The target is a Vibrio protein annotated as an acyl-CoA synthetase, possibly just one domain of it. The site lies where a helical stretch runs beside a strand, and the binder is a nanobody of 123 residues. Every structure and binding outcome here is a computational prediction, and none comes from an assay.

Target sequence: MKALITILCMFFAFTATAGERMVQNNKKLYSDTFASKEEAINAGFNMYDSLASANDNQLRWKLNPTGQSVVGHSMNVESAQVRVEEVPVSRGTVEYRAIVDVDFNYRVNEDGR

Starting nanobody: QVQLQESGGGLVQAGGSLRLSCTASGRTSRLNAMGWFRQAPGKEREFVATVLLLTDRTDYADSVKGRFTISRDNAKNTVYLQMNSLKPEDTAVYYCAAGRNIRGGRASYYDYWGQGTQVTVSS

Predicted structure:
Amino acid sequence: MKALITILCMFFAFTATAGERMVQNNKKLYSDTFASKEEAINAGFNMYDSLASANDNQLRWKLNPTGQSVVGHSMNVESAQVRVEEVPVSRGTVEYRAIVDVDFNYRVNEDGR
Amino acid sequence: QVQLQESGGGLVQAGGSLRLSCTASGRTSRLNAMGWFRQAPGKEREFVATVLLLTDRTDYADSVKGRFTISRDNAKNTVYLQMNSLKPEDTAVYYCAAGRNIRGGRASYYDYWGQGTQVTVSS
């Protein structure tokens, strides 16, 4: 194995993304609350499916990476998990909502302000 | 971590049907999607179908819509591809794929791959 190849792989990563860098992020998406757990589960499933089918503009809207110049068409959803939580709405009464916990990445421009 | 085993390939006449199976074993609890890709000689691997394991949402390549159906048996960690109205153009090695990414349609979204099963459709 030539040492030059190893060094090239390291420098290739830098040169292939000059002025861009990859950002790893997480966001939690919340449904409305519901009286039944089943309704909350269904809402969570619908949110999950919406992420799976979203185009790049829809992903940017839903995940809203604030304050960054996101490179077009670079957003990627790495995983998503659906869970349901109880939400106290008054003494002795709970409702339920879904949480979709999203891991995603994208590239950002650091130049060209 | 995850092993994928395909079966059901073979030789069939144009207009015929085949059913492919893929069973996942190992650490399958983190999988979010399973699907099928295919590769004809000299061509790039192309998307065929996917199913989201949590919601059963399916998606298909335009070239197979209406002819192929993906389904699953959750209790057996198995997905199926029912291929009807087969054409010579469907001849390829079919690969089962599985991944943690909920997005489908691109091979890079899948972490695990089977060894492939040959489907040959004669004129």

Residues are numbered sequentially along each chain, without an antibody numbering scheme. At the start, the binder's CDR2 loop lies against target Phe45, Tyr48 and Asp49 on the helix and Val82 on the strand. Its CDR3 loop reaches target Tyr48, Leu51, Ala52 and Ala54, as well as Asn76 and Val77 on the strand. Each variant is made from, and compared with, the best design so far.

Would N32M help or hurt the interaction with the target? It is predicted to hurt. Binder Asn32, in CDR1, only grazes target Tyr48 and Ala80. Methionine is longer and gives up the polar amide, so it may fit this edge poorly. That is an inference, since the variant has no reliably modelled position on the target. Asn32 stays.

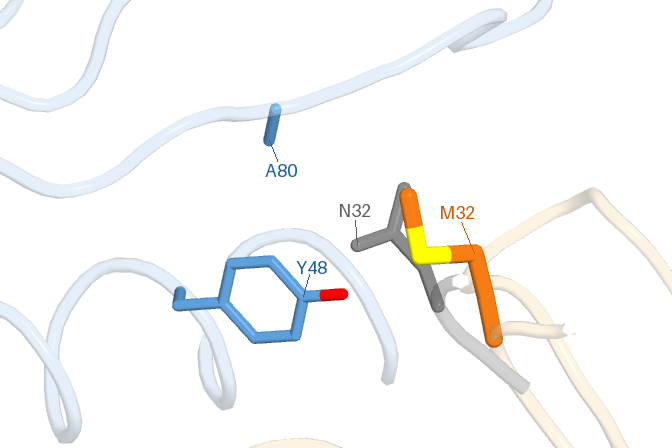
N32M is shown near target Tyr48 and Ala80, with the old side chain gray, the new one orange and target residues blue. The close-ups each come from a single predicted structure, whose polar contacts are dashed; the text goes by what most predictions agree on, which may be fewer bonds.

What does I102F do to complex formation? Complex formation is predicted to be disfavoured. Binder Ile102, in CDR3, bridges helix and strand by resting against target Tyr48, Leu51, Ala52 and Val77. Phenylalanine is also hydrophobic, but its broad, flat ring may be the wrong shape for that space. Its placement is uncertain, and isoleucine is kept.

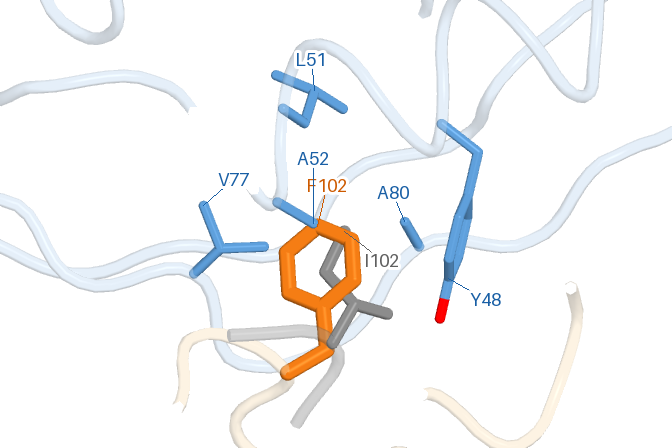
I102F is shown with target Tyr48, Leu51, Ala52, Val77 and Ala80.

Up, down, or flat: binding after L54I? Flat, by prediction. Binder Leu54, in CDR2, sits on a hydrophobic patch made of target Phe45, Tyr48 and Val82. Isoleucine has the same size and greasy character, which may be why it is tolerated, although its contacts cannot be assigned with confidence. With nothing gained, leucine remains.

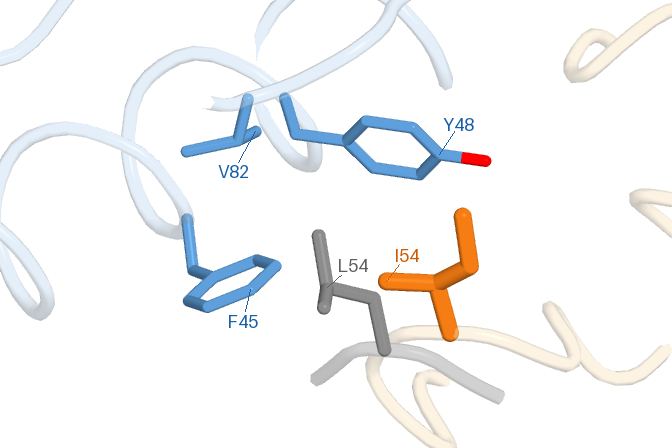
L54I is shown with target Phe45, Tyr48 and Val82.

In what direction, if any, would L52I move binding to the target? The predicted direction is downward. Binder Leu52, in CDR2, leans on the ring of target Tyr48. Isoleucine branches closer to the backbone and might meet that ring differently, but there is no dependable model of this complex to explain the loss. The substitution is dropped.

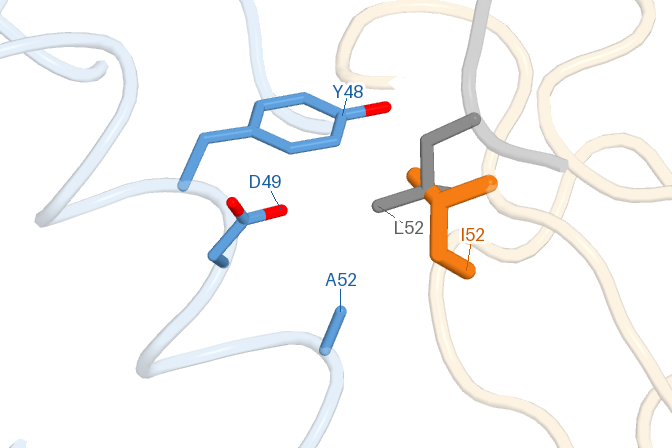
L52I is shown with target Tyr48, Asp49 and Ala52.

Will the target be bound less tightly after I102M? Yes, less tightly, according to the prediction. Methionine offers a flexible, unbranched chain where binder Ile102 fits between target Tyr48 and Val77, and no clear binding arrangement emerges. Taken with the phenylalanine result, this suggests that hydrophobicity alone is not enough here and that a compact shape matters. Ile102 stays.

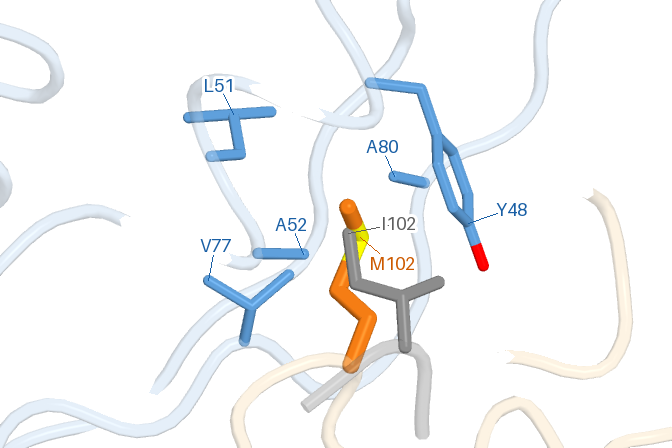
I102M is shown with target Tyr48, Leu51, Ala52, Val77 and Ala80.

Would L54F help or hurt the interaction? It is expected to hurt. An aromatic ring might seem a natural partner for target Phe45 and Tyr48, but rings need room and a suitable angle to pack well. Phenylalanine may be too bulky for the spot that binder Leu54 fills, though its modelled position is too doubtful to confirm this. Leucine is retained.

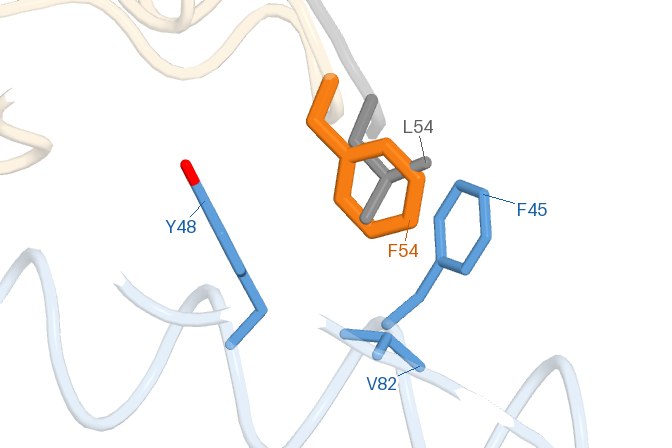
L54F is shown with target Phe45, Tyr48 and Val82.

How does complex formation fare with L52R? It is predicted to be disfavoured. Target Asp49 is nearby and could in principle pair with an arginine, but no trustworthy structure supports such a pairing. Replacing binder Leu52 with a long, charged side chain probably sacrifices its nonpolar contact with target Tyr48. The variant is set aside.

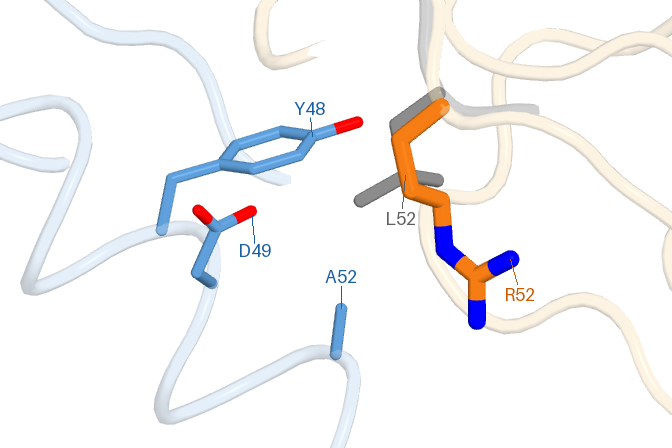
L52R is shown with target Tyr48, Asp49 and Ala52.

Is binding up, down, or flat after L54N? Down, as computed. Asparagine is close to leucine in size, but its amide is costly to pull out of water and press against target Phe45, Tyr48 and Val82. The variant cannot be placed reliably, so polarity is only the likely cause. Binder Leu54 stays.

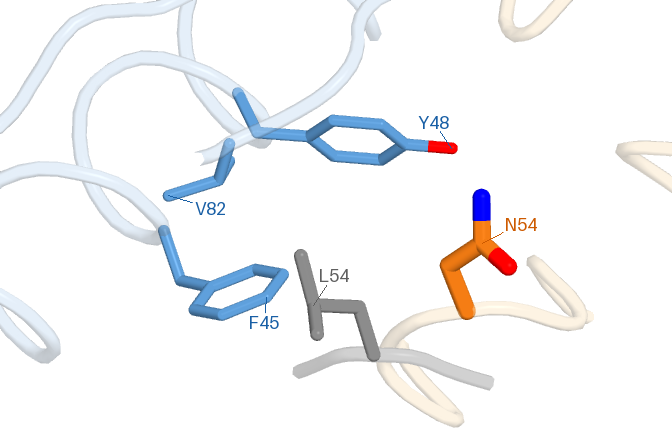
L54N is shown with target Phe45, Tyr48 and Val82.

Which way, if any, would R57L and N101A together move binding? Downward, in the prediction. Binder Arg57, in CDR2, lies against target Asp49, while binder Asn101, in CDR3, hydrogen-bonds to target Asn76 and the backbone of Val77. The pair removes both a positive charge beside an acid and a hydrogen-bonding amide. The new contacts are unresolved and neither substitution can be blamed individually. Both are discarded.

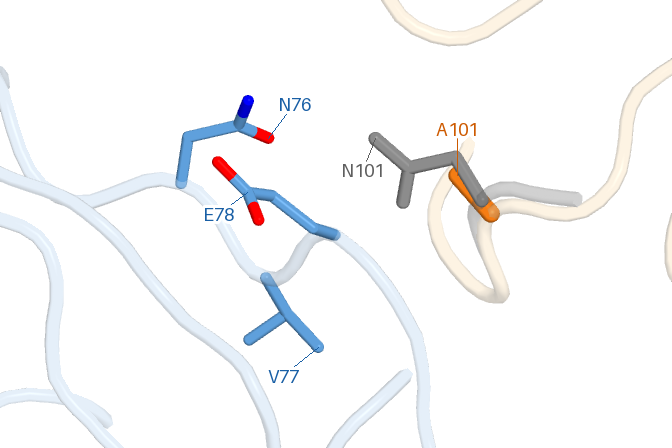
N101A is shown with target Asn76, Val77 and Glu78.

Will the target be held less tightly after T55M? Yes, a looser hold is predicted. Binder Thr55, in CDR2, touches target Phe45 and Asp49 and forms a hydrogen bond with the latter. Methionine is larger and lacks the hydroxyl, so it plausibly forfeits that bond, although how this variant sits is unclear. The starting nanobody is still the best design so far.

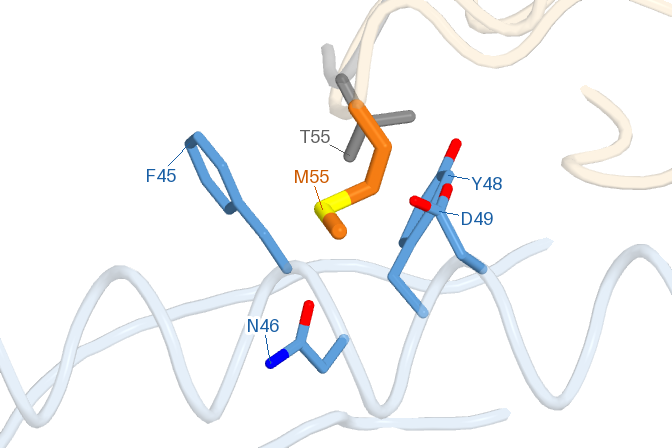
T55M is shown with the variant laid onto the earlier design's pose, beside target Phe45, Asn46, Tyr48 and Asp49.

Would G104I help or hurt the interaction? It is predicted to help, and by a large margin. Binder Gly104, in CDR3, has no lasting contact with the target, whereas Ile104 makes a backbone-to-backbone hydrogen bond with target Ala52. Elsewhere, binder Leu52 gains contact with that same alanine, and binder Arg103 forms a salt bridge with target Asp56.

The new bond at position 104 uses main-chain atoms that glycine also has. A reasonable inference is that the branched side chain restricts a flexible loop to a shape that suits the helix. This variant becomes the best design so far.

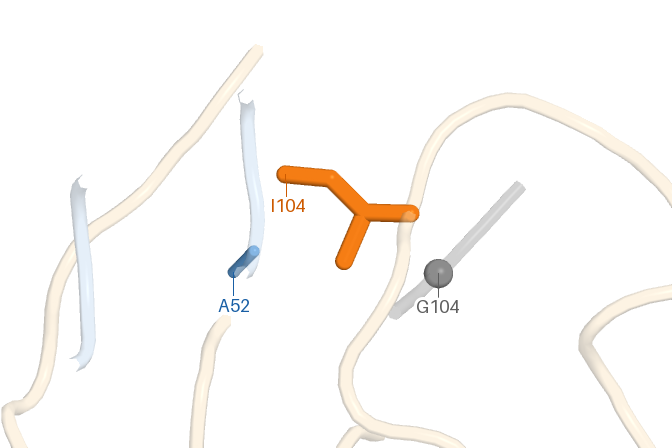
G104I is shown with target Ala52.

What do R57H and I102P together do to complex formation? Complex formation is predicted to be favoured. Binder His57 rests on target Asp49, as the arginine did. Binder Ile102 has been contacting target Tyr48, Leu51, Ala52 and Val77, with a backbone hydrogen bond to Val77. Pro102 gives up that bond and lies along the target strand, on Val77, Glu78, Ser79 and Ala80.

Its neighbours adjust too. Binder Arg103 trades a hydrogen bond to the backbone of target Met75 for bonds to the backbones of Leu51 and Ala52, and binder Ile104 settles against target Ala52. Proline's ring may fix the loop in a useful bend, but its effect cannot be separated from the histidine's. Both are carried forward.

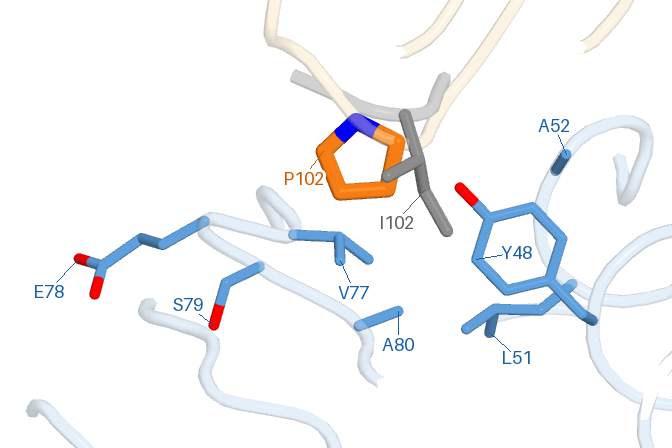
I102P is shown with target Tyr48, Leu51, Ala52 and Val77 through Ala80.

Up, down, or flat: binding after N101R? Up, by prediction. In the best design so far, binder Asn101 merely brushes target Val77, so there is little to lose. Arg101 lies against target Glu78, while binder Pro102 lets go of that residue. A long, positive side chain plausibly suits this acidic neighbour, though the modelled contact is packing, without a salt bridge. Arg101 is kept.

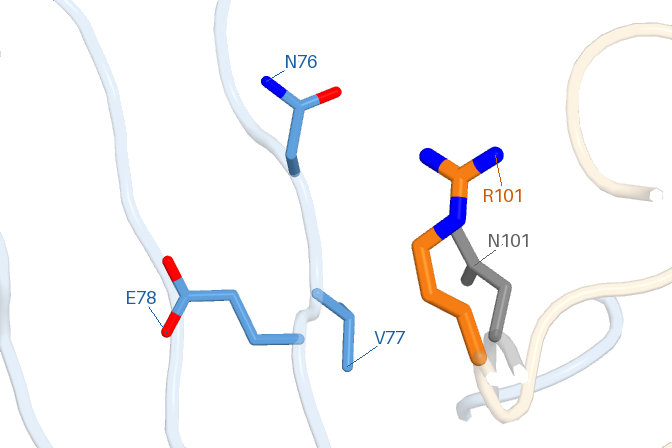
N101R is shown with target Asn76, Val77 and Glu78.

In what direction, if any, would A107E move binding? In neither; predicted binding stays put. Binder Ala107, in CDR3, makes no persistent contact with the target, and nor does the glutamate. The added charge probably remains in water, where it matters little. Alanine stays.

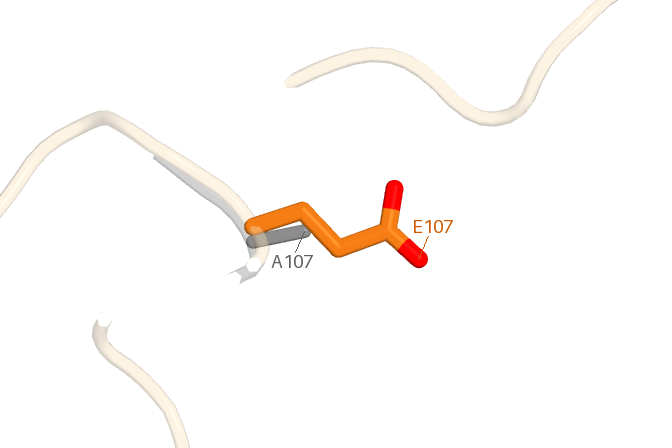
A107E is shown with no target residue close enough to be drawn.

Will the target be bound less tightly after L52V? No, about equally tightly, as computed. Binder Leu52 by now touches target Tyr48, Asp49 and Ala52. The shorter valine keeps only Tyr48, and binder Thr55 loses its own contact with that tyrosine. The contacts do not explain why valine is tolerated when isoleucine is not, though the two are tested alongside different CDR3 sequences. Leucine is retained.

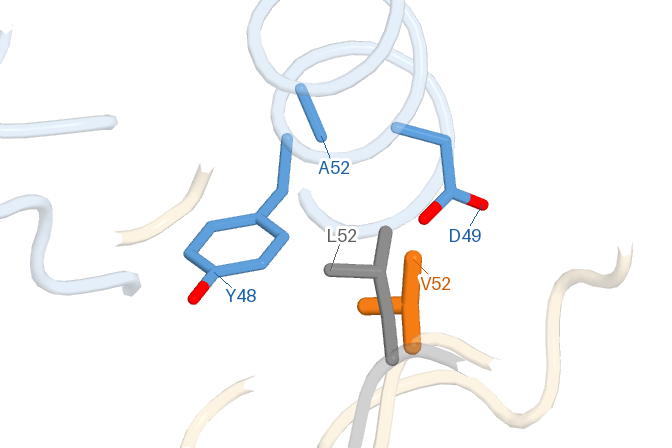
L52V is shown with target Tyr48, Asp49 and Ala52.

Would R30S help or hurt the interaction? Neither, really, in the prediction. Binder Arg30, in CDR1, does not steadily engage the target, and neither does serine. Length and charge seem to count for little at this position, and the substitution is not adopted.

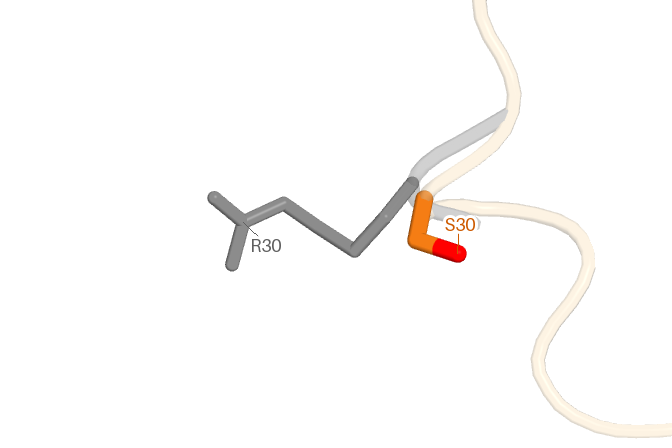
R30S is shown with no target residue near enough to be drawn.

The best design overall carries R57H, N101R, I102P and G104I. It is predicted to bind far better than the starting nanobody, and its interface is modelled with confidence.

Final nanobody: QVQLQESGGGLVQAGGSLRLSCTASGRTSRLNAMGWFRQAPGKEREFVATVLLLTDHTDYADSVKGRFTISRDNAKNTVYLQMNSLKPEDTAVYYCAAGRRPRIGRASYYDYWGQGTQVTVSS

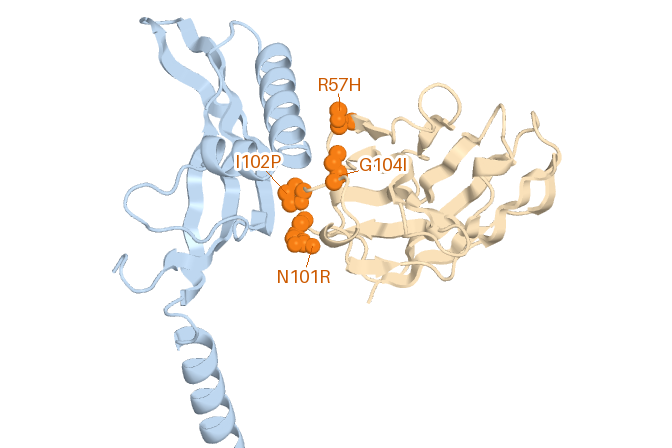
The whole final complex is shown with the target pale blue, the binder pale orange and the side chains that differ from the start as orange spheres.

So what does this target want from a binder? In CDR2, the predictions favour a medium-sized aliphatic side chain at position 54, leucine or isoleucine, for the patch formed by target Phe45, Tyr48 and Val82. They favour leucine at 52 against target Tyr48, with valine tolerated in the final setting, and threonine at 55 to hydrogen-bond with target Asp49. Binder His57 also rests on that aspartate, and in CDR1 Asn32 ends up hydrogen-bonded to target Tyr48.

In CDR3, they favour a loop that spans strand and helix. Binder Arg101 meets target Glu78, and Pro102, supported only together with His57, finishes against target Tyr48, Val77, Ser79 and Ala80. Binder Arg103 bonds to the target backbone at Leu51, Ala52 and Ala54, while the salt bridge to target Asp56 belongs to binder Arg106 in the final model. Isoleucine in place of glycine at 104, ending against target Ala52 and Ser53, brings the largest predicted gain.

Judged in the starting nanobody, the predictions disfavour methionine at 32, 55 or 102, phenylalanine at 54 or 102, asparagine at 54, isoleucine or arginine at 52, and R57L combined with N101A. The substitutions at 30 and 107 make little difference. Overall, they favour preserving the compact CDR2 contacts around target Tyr48 and fitting CDR3 closely to the end of the helix.